Researcher: The target is an integron gene cassette protein from Xanthomonadaceae: MAMEKLSAYEQRAIEAIAASDPQRDVILAQLATGKCASRDYTGVGLYTNLAVDPSAALLDEARWKIEDMPKGHAEHPELPDGAGLILWVKDGYISCLESYTYEGSWPQDESLFRLAT

The starting design is a 72-residue minibinder: SDEAEIELIERIIRILENFVKNQIYFIEYLKKLYPDLSDDEDFEKHSDEINTYAILLTQRTADKIARIIAAN

Co-folded model of the target and the binder:
């Protein structure tokens, strides 16, 4: 039940996703209240489970299709093809940042990720 | 050269291995979200999430492979 802060990587990743999403202001408002509920490392990716303030404005997820989902990409010197990013939404709240590699293992030094601006 | 082609094929195989792993781990993630998720019936209840992820990961993976092939 202990909530943790998001890592600098997780914070930057969600900000980068929000920057290219039509609902960026809502994502950023939710992120401002966000904490890490848990982290699941898969060896080839990371699932960061999120908790946000339930009083925050809701995302309109009813209209999201695959091409409209909040998603992104990150580069890392250890990952030849980078990492894919998906920001999952449940009941109108950001619920999980999924990070996955196309090739290679999930890197230990997350500070080396570079996010699209 | 034959060595360059072997390296290209081996890289594509590694990408496909990660593709399969990411699909499996997404299902494991769903099982944590929905603890009553069971084999066939609960799997079908969440088929939209599974299919959406499969389509996205397939599209992104195919794009990466196509770019790698075109570069060689």
């Amino acid at each position: 039940m202990a909530m943790e802060k998001l890592s600098a990587y997780e914070q930057r990743a969600i900000e980068a996703i929000a920057a290219s999403d039509p609902q960026r202001d809502v994502i950023l408002a939710q992120l401002a209240t966000g904490k890490c509920a848990s982290r699941d490392y898969t060896g080839v990716g990371l699932y960061t489970n999120l908790a946000v303030d339930p009083s925050a404005a809701l995302l309109d997820e009813a209209r999201w299709k695959i091409e409209d989902m909040p998603k992104g990409h990150a580069e890392h010197p250890e990952l030849p093809d980078g990492a894919g990013l998906i920001l999952w939404v449940k009941d109108g709240y950001i619920s999980c940042l999924e990070s996955y590699t196309y090739e290679g293992s999930w890197p230990q030094d997350e500070s080396l990720f570079r996010l699209a601006t | 050269s034959d060595e360059a082609e072997i390296e290209l094929i081996e890289r594509i195989i590694r990408i496909l291995e990660n593709f399969v792993k990411n699909q499996i781990y997404f299902i494991e993630y769903l099982k944590k979200l929905y603890p009553d998720l069971s084999d066939d019936e609960d799997f079908e209840k969440h088929s939209d999430e599974i299919n959406t992820y499969a389509i996205l990961l397939t599209q992104r993976t195919a794009d990466k492979i196509a770019r790698i092939i075109a570069a060689n």

Where do they meet?

Modeller: Two binder helices lie across target strands bearing Tyr47, Ile86, Trp88, Glu98 and Tyr100. Nearby target loops supply Val44, Tyr102 and the acidic Asp81 and Glu103. All structures and effects on binding here are computational predictions, not measurements.

Researcher: What do N18L and Y29M do to the binder?

Modeller: Both are in the first helix. Asn18 touches the target's Val44 and Tyr102 and hydrogen-bonds to Thr101 and the Gly104 backbone, while Tyr29 rests on target Tyr47 and Cys96. The mutant is predicted to bind far more weakly than the start. It has no reliable placement on the target, and neither mutation can be singled out.

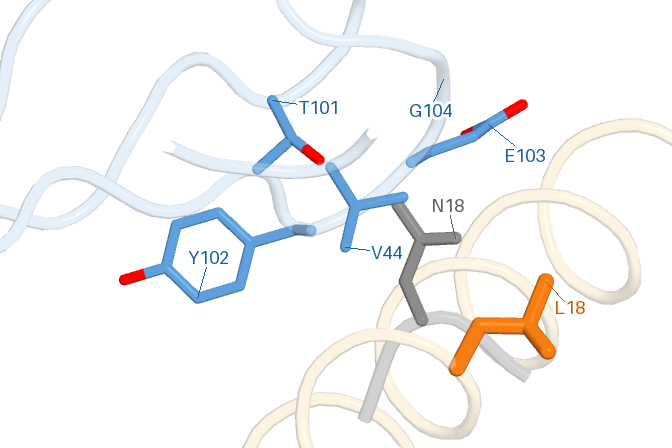
N18L overlaid on the earlier pose, with the old side chain gray, the new one orange and target residues, including Val44 and Thr101, blue. Only one of the repeated predictions is pictured each time, with dashes for its possible hydrogen bonds; the text goes by what most predictions agree on, which may be fewer bonds.

Researcher: And I15L with R60V?

Modeller: Ile15 touches target Glu103. Arg60, in the second helix, lies against target Lys71 and Tyr102 and hydrogen-bonds to Tyr100 and the Gly72 backbone. Predicted binding is far weaker than for the start, again with a pose too uncertain to explain why.

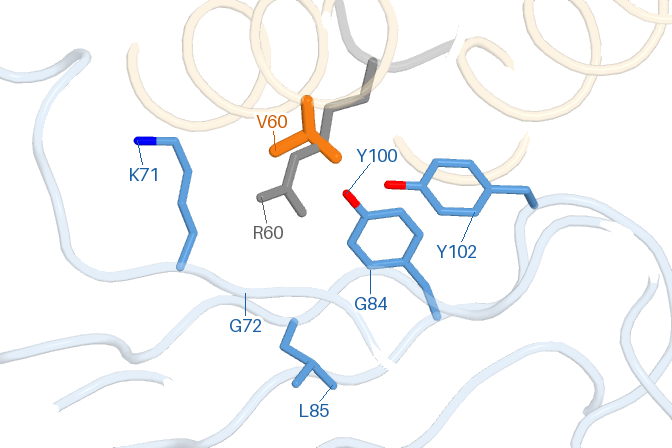
R60V near target Lys71, Tyr100 and Tyr102.

Researcher: What if N18L comes with L56M?

Modeller: Asn18 has its bonds to target Thr101 and Gly104, and Leu56 sits against target Ile66, Lys71 and Ile86. This mutant is also expected to bind much more weakly than the start. Leu18 touches the same area without hydrogen bonds, and Met56 meets target Met69 and Ile86. The binder's Arg11, Lys21 and Asn22 lose interactions too, suggesting a wider disturbance of the fit.

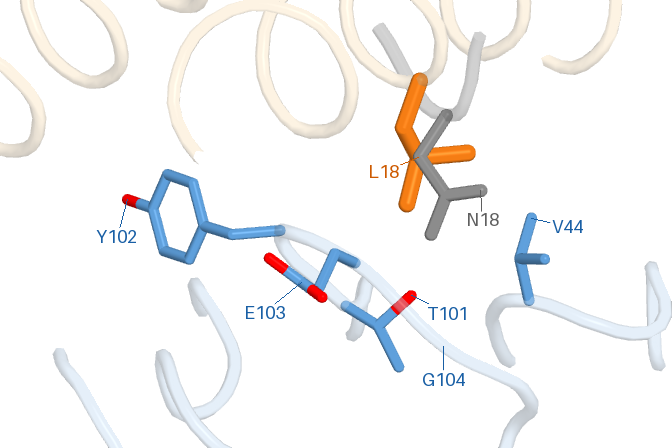
N18L beside target Val44, Thr101 and Tyr102.

Researcher: How about R14P and K32V?

Modeller: These first-helix residues form salt bridges, Arg14 to target Glu103 and Lys32 to target Asp40. The prediction is much weaker binding, so the start remains the best design so far. Pro14 still touches that glutamate, but Val32 has no lasting contact. Both bridges are gone, and proline probably strains the helix as well.

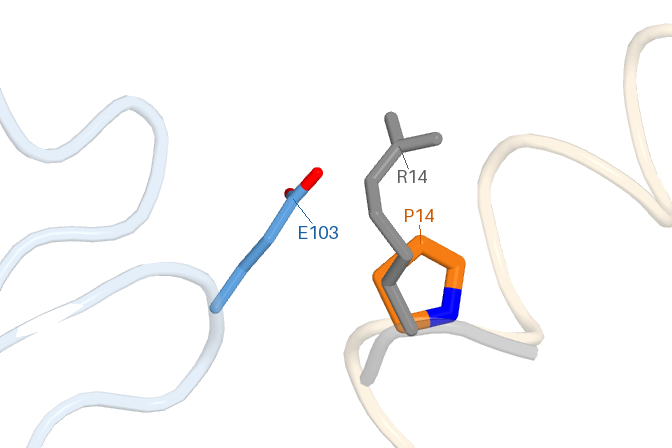
R14P beside target Glu103.

Researcher: What happens with Y25N and R60A?

Modeller: Tyr25, in the first helix, covers target Thr42 and Val44 and bonds to the Thr42 backbone. Arg60 reaches target Lys71, Gly72, Tyr100 and Tyr102. The mutant is predicted to bind more tightly, and both mutations are carried forward. Asn25 hydrogen-bonds to target Thr42, while Ala60 touches only target Tyr102. Smaller side chains may let the helices settle more easily, though either mutation could be responsible.

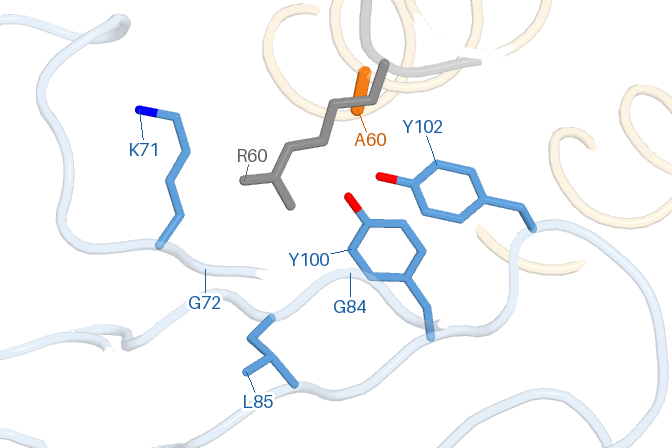
R60A near target Lys71, Tyr100 and Tyr102.

Researcher: From there, what about F26R and A60Y?

Modeller: Phe26, in the first helix, lies against target Tyr47 and Trp88, and Ala60 against target Tyr102. Binding is predicted to be far weaker than for the best design so far. Arg26 forms a salt bridge with target Glu98, touches Trp88 and has a backbone hydrogen bond with Tyr47, while Tyr60 only grazes target Tyr102. A charge may be a poor substitute for a ring among aromatics, or tyrosine may be too bulky at position 60.

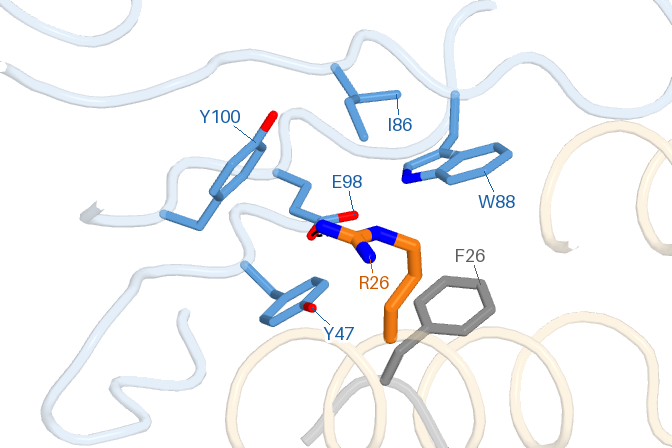
F26R among target Tyr47, Trp88 and Glu98.

Researcher: And N18R with N22V?

Modeller: Asn18 bonds to target Thr101 and Gly104. One turn along, Asn22 touches target Tyr100 and bonds to the Thr101 backbone. The pair is predicted to bind far more weakly, with no dependable pose. Valine's side chain cannot make that backbone bond and arginine may crowd the site, but both ideas are conjecture.

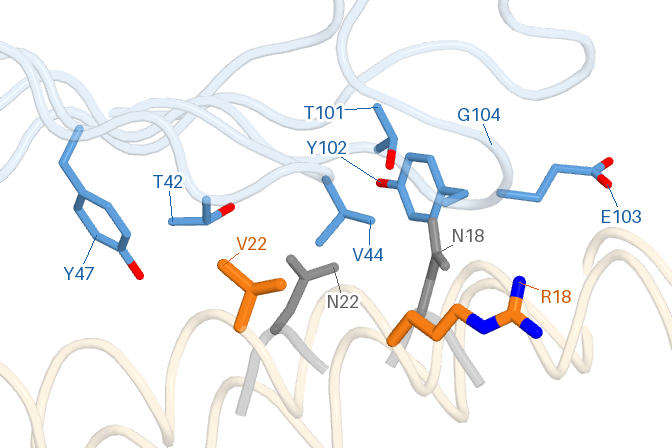
N18R and N22V overlaid on the earlier pose, near target Val44, Thr101 and Tyr102.

Researcher: What do R14H and Y29N give?

Modeller: Arg14 pairs with target Glu103. Tyr29 now touches target Tyr47, Cys96 and Asn49, hydrogen-bonding to the last. The mutant is expected to bind more weakly. His14 touches the glutamate without a salt bridge, Asn29 reaches only target Tyr47, and binder Phe26 loses its packing against that ring. Lost charge pairing and thinner packing could both contribute.

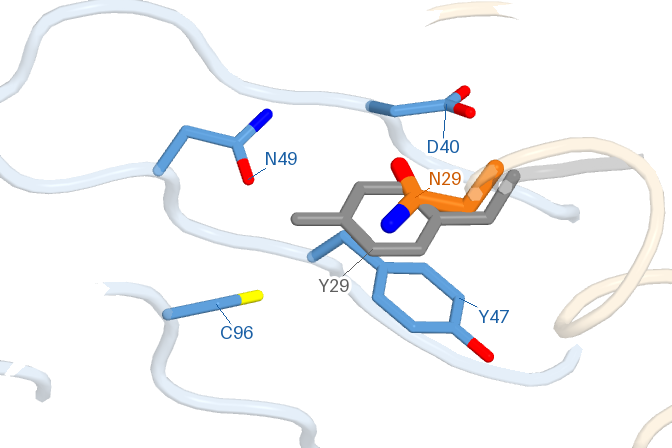
Y29N near target Tyr47, Asn49 and Cys96.

Researcher: And R14I with N22E?

Modeller: Arg14 has its bridge to target Glu103, and Asn22 its bond to the target's Thr101 backbone. Modelled binding is far weaker. Both interactions disappear, although Ile14 still touches target Glu103 and Glu22 touches target Tyr100. Glu22 also sits near target Glu98, where like charges probably repel, and the binder's Arg11 and Asn18 lose contacts.

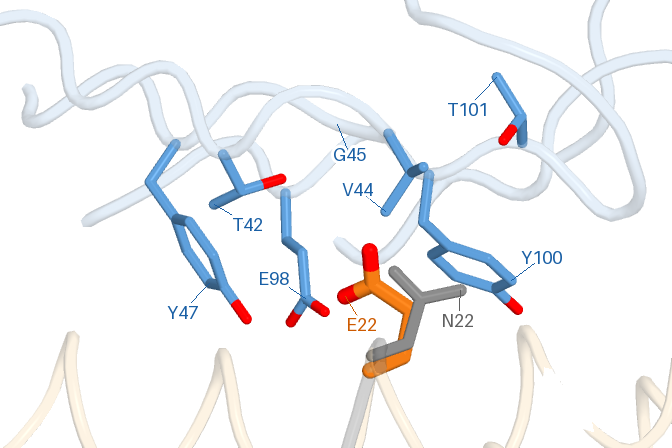
N22E near target Glu98, Tyr100 and Thr101.

Researcher: How does R11K with Y53H fare?

Modeller: Arg11, in the first helix, bridges to target Asp81 and Glu103. Tyr53, in the second, touches target Ile86 and Trp88 and hydrogen-bonds to Glu98. This mutant is predicted to bind more tightly and becomes the best design so far. Lys11 keeps both bridges, and His53 keeps the tryptophan contact and the hydrogen bond. The smaller ring may fit more comfortably, but its effect cannot be separated from the lysine's.

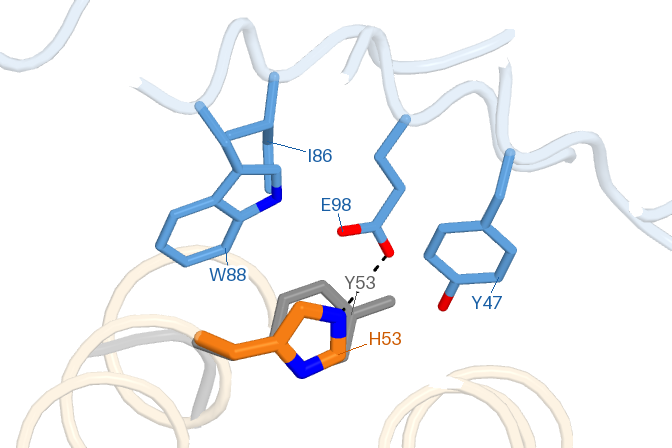
Y53H near target Ile86, Trp88 and Glu98.

Researcher: What about D42I alone?

Modeller: The binder's Asp42 is in the second helix and makes no stable contact with the target. Tighter binding is predicted, so the mutation is kept. Ile42 makes no stable contact either, so the contacts do not explain the gain. An effect on the binder's own fold or charge is possible.

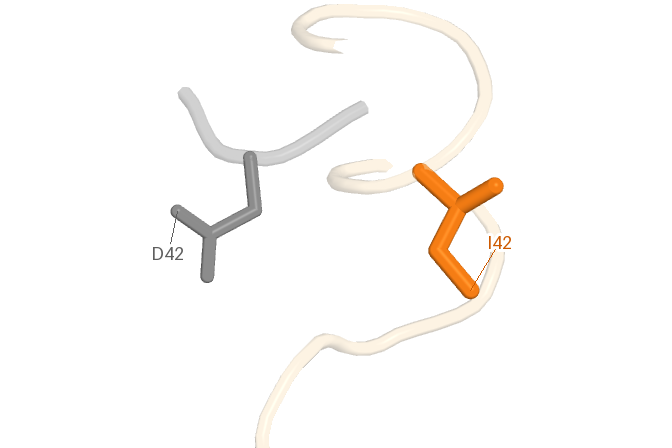
D42I with the old binder overlaid on the new pose and no target residue close enough to draw.

Researcher: And F26Y?

Modeller: Phe26 sits against target Tyr47 and Trp88, with a backbone hydrogen bond to the former. Predicted binding is about the same, and phenylalanine stays. Tyr26 makes the same contacts, which suggests that the ring does the work and the hydroxyl adds little.

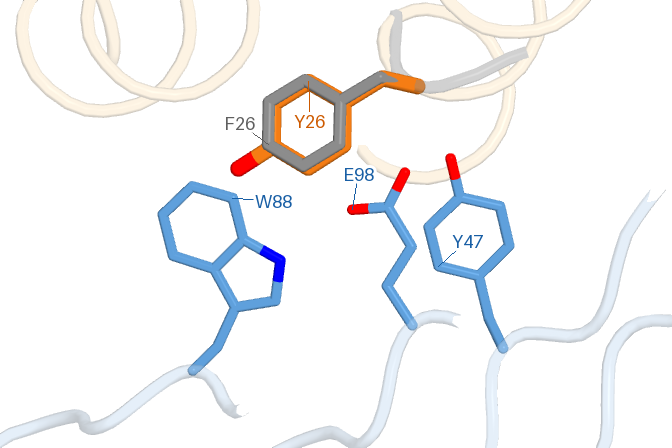
F26Y beside target Tyr47, Trp88 and Glu98.

Researcher: What does N18I do?

Modeller: Asn18 still touches target Val44 and Tyr102 and bonds to Thr101 and Gly104. The mutant is predicted to bind about as tightly and is not adopted. Ile18 keeps the packing without the hydrogen bonds, so those appear dispensable here. The earlier losses with leucine or arginine may instead reflect side-chain shape, the accompanying mutations or the different parent designs.

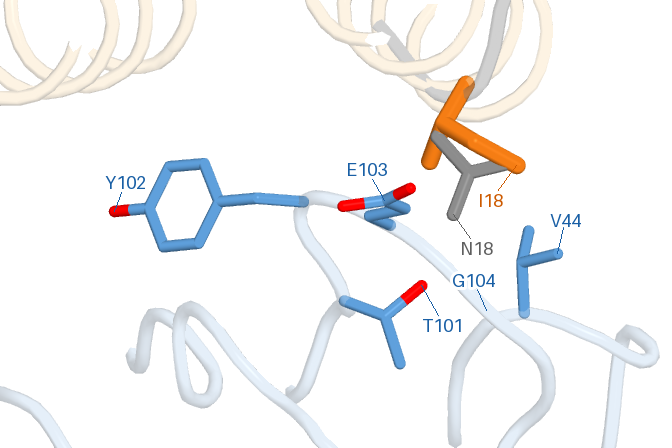
N18I near target Val44, Thr101 and Tyr102.

Researcher: And T52V?

Modeller: Thr52, in the second helix, touches target Met69 and Trp88. Computed binding is essentially unchanged, so threonine remains. Val52 keeps both contacts and adds target Ile66. The two side chains have similar shapes, which may count for more than polarity here.

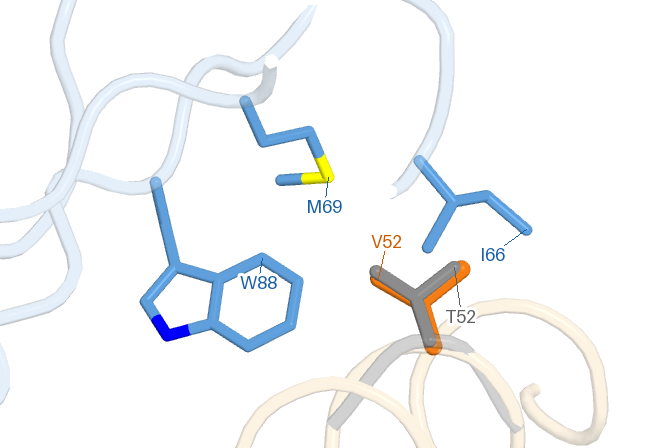
T52V among target Ile66, Met69 and Trp88.

Researcher: How about N25S?

Modeller: Asn25 touches and hydrogen-bonds to target Thr42. The prediction is level with the best design so far, which keeps asparagine. Ser25 retains the contact without the bond, so that bond probably contributes little.

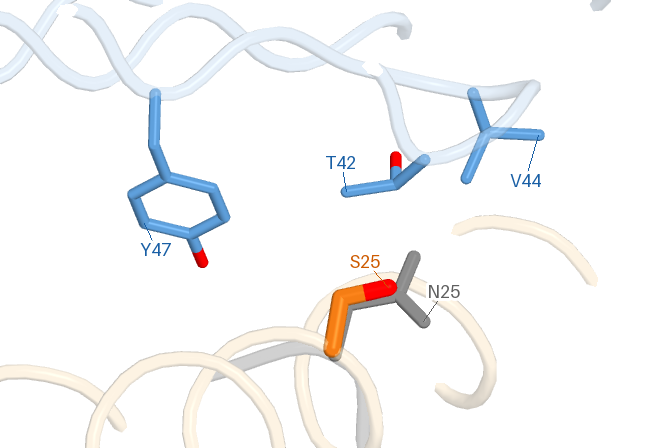
N25S near target Thr42, Val44 and Tyr47.

Researcher: What happens with L33M?

Modeller: Leu33, at the end of the first helix, just brushes target Asn49. Binding is expected to be much the same, and leucine stays. Met33 makes fuller contact with that asparagine, but a greasy chain against a polar amide probably offers little.

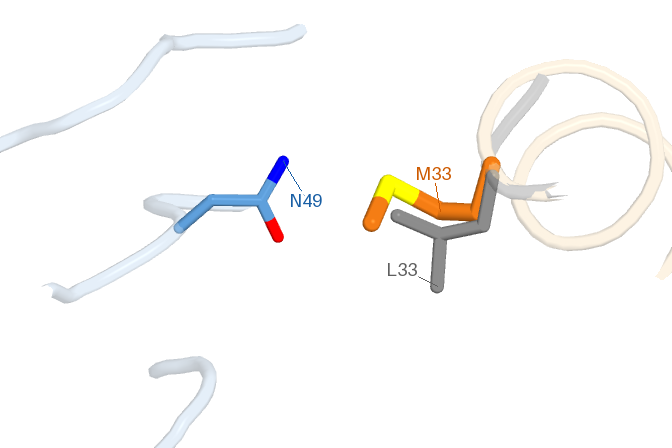
L33M beside target Asn49.

Researcher: And Y29L with K64M?

Modeller: Tyr29 contacts target Tyr47, Asn49 and Cys96. Lys64, in the second helix, lies along target Asp81 and Tyr102 and bonds to the Asp81 backbone. Predicted binding holds steady, and neither mutation is kept. Leu29 touches only target Tyr47, while Met64 preserves the packing without the bond. Nonpolar contact may be enough at both positions.

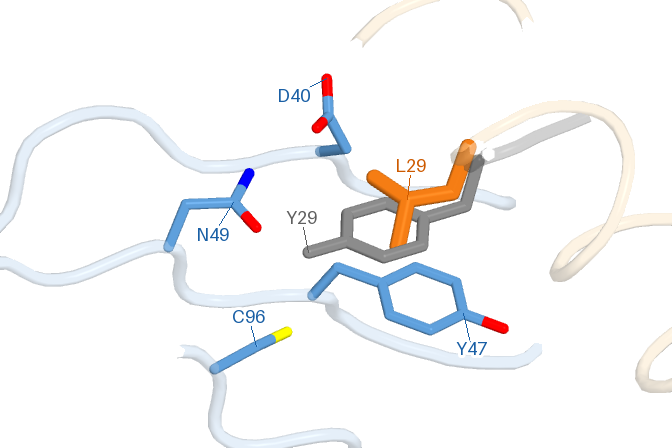
Y29L near target Tyr47, Asn49 and Cys96.

Researcher: What about N51G?

Modeller: Asn51, in the second helix, has no persistent target contact. The mutant is predicted to bind about equally well and is set aside. Gly51 has no such contact either, and any cost of glycine to the helix does not show.

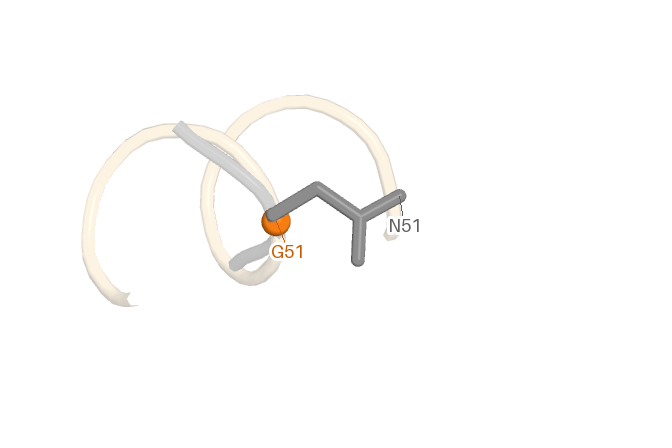
N51G, with no target residue close enough to draw.

Researcher: And Y29F?

Modeller: Tyr29 rests on target Tyr47, Cys96 and Asn49, with a hydrogen bond to the asparagine. No real change in binding is predicted, so tyrosine stays. Phe29 keeps target Tyr47 and Cys96 but loses Asn49, again suggesting that packing matters more than the hydroxyl.

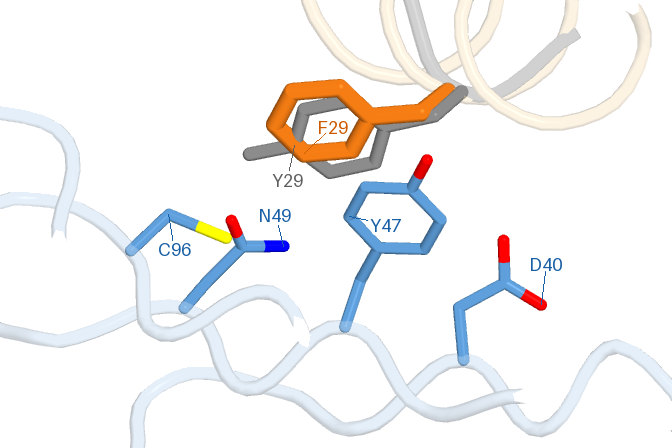
Y29F near target Tyr47, Asn49 and Cys96.

Researcher: Which design ranks highest overall?

Modeller: The one carrying R11K, Y25N, D42I, Y53H and R60A. It has a confidently modelled interface and is predicted to bind far more tightly than the start: SDEAEIELIEKIIRILENFVKNQINFIEYLKKLYPDLSDDEIFEKHSDEINTHAILLTQATADKIARIIAAN

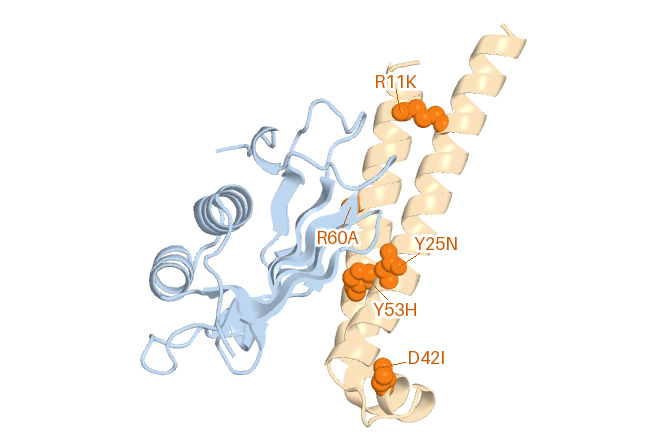
The whole final complex, with the target pale blue, the binder pale orange and the side chains that differ from the start as orange spheres.

Researcher: So what does this target want from a binder?

Modeller: On the first helix, the predictions favor positive side chains at 11, 14 and 32, facing the target's Asp81, Glu103 and Asp40. They also favor asparagine at 22 for the target's Thr101 backbone, an aromatic ring at 26 against target Tyr47 and Trp88, and a ring or leucine at 29. Position 18 accepts asparagine or isoleucine, and 25 asparagine or serine.

On the second helix, they favor histidine at 53 beside target Trp88 and Glu98, leucine at 56 against target Ile66 and Ile86, and alanine at 60 against target Tyr102. Threonine or valine serves at 52, and isoleucine at 42 helps without any lasting target contact.

They argue against proline within the first helix, an acid near target Glu98, arginine in place of the ring at 26, and giving up the salt bridges. Those warnings, like the preferences at 53, 56 and 60, come from paired mutations, so each residue's share remains an inference.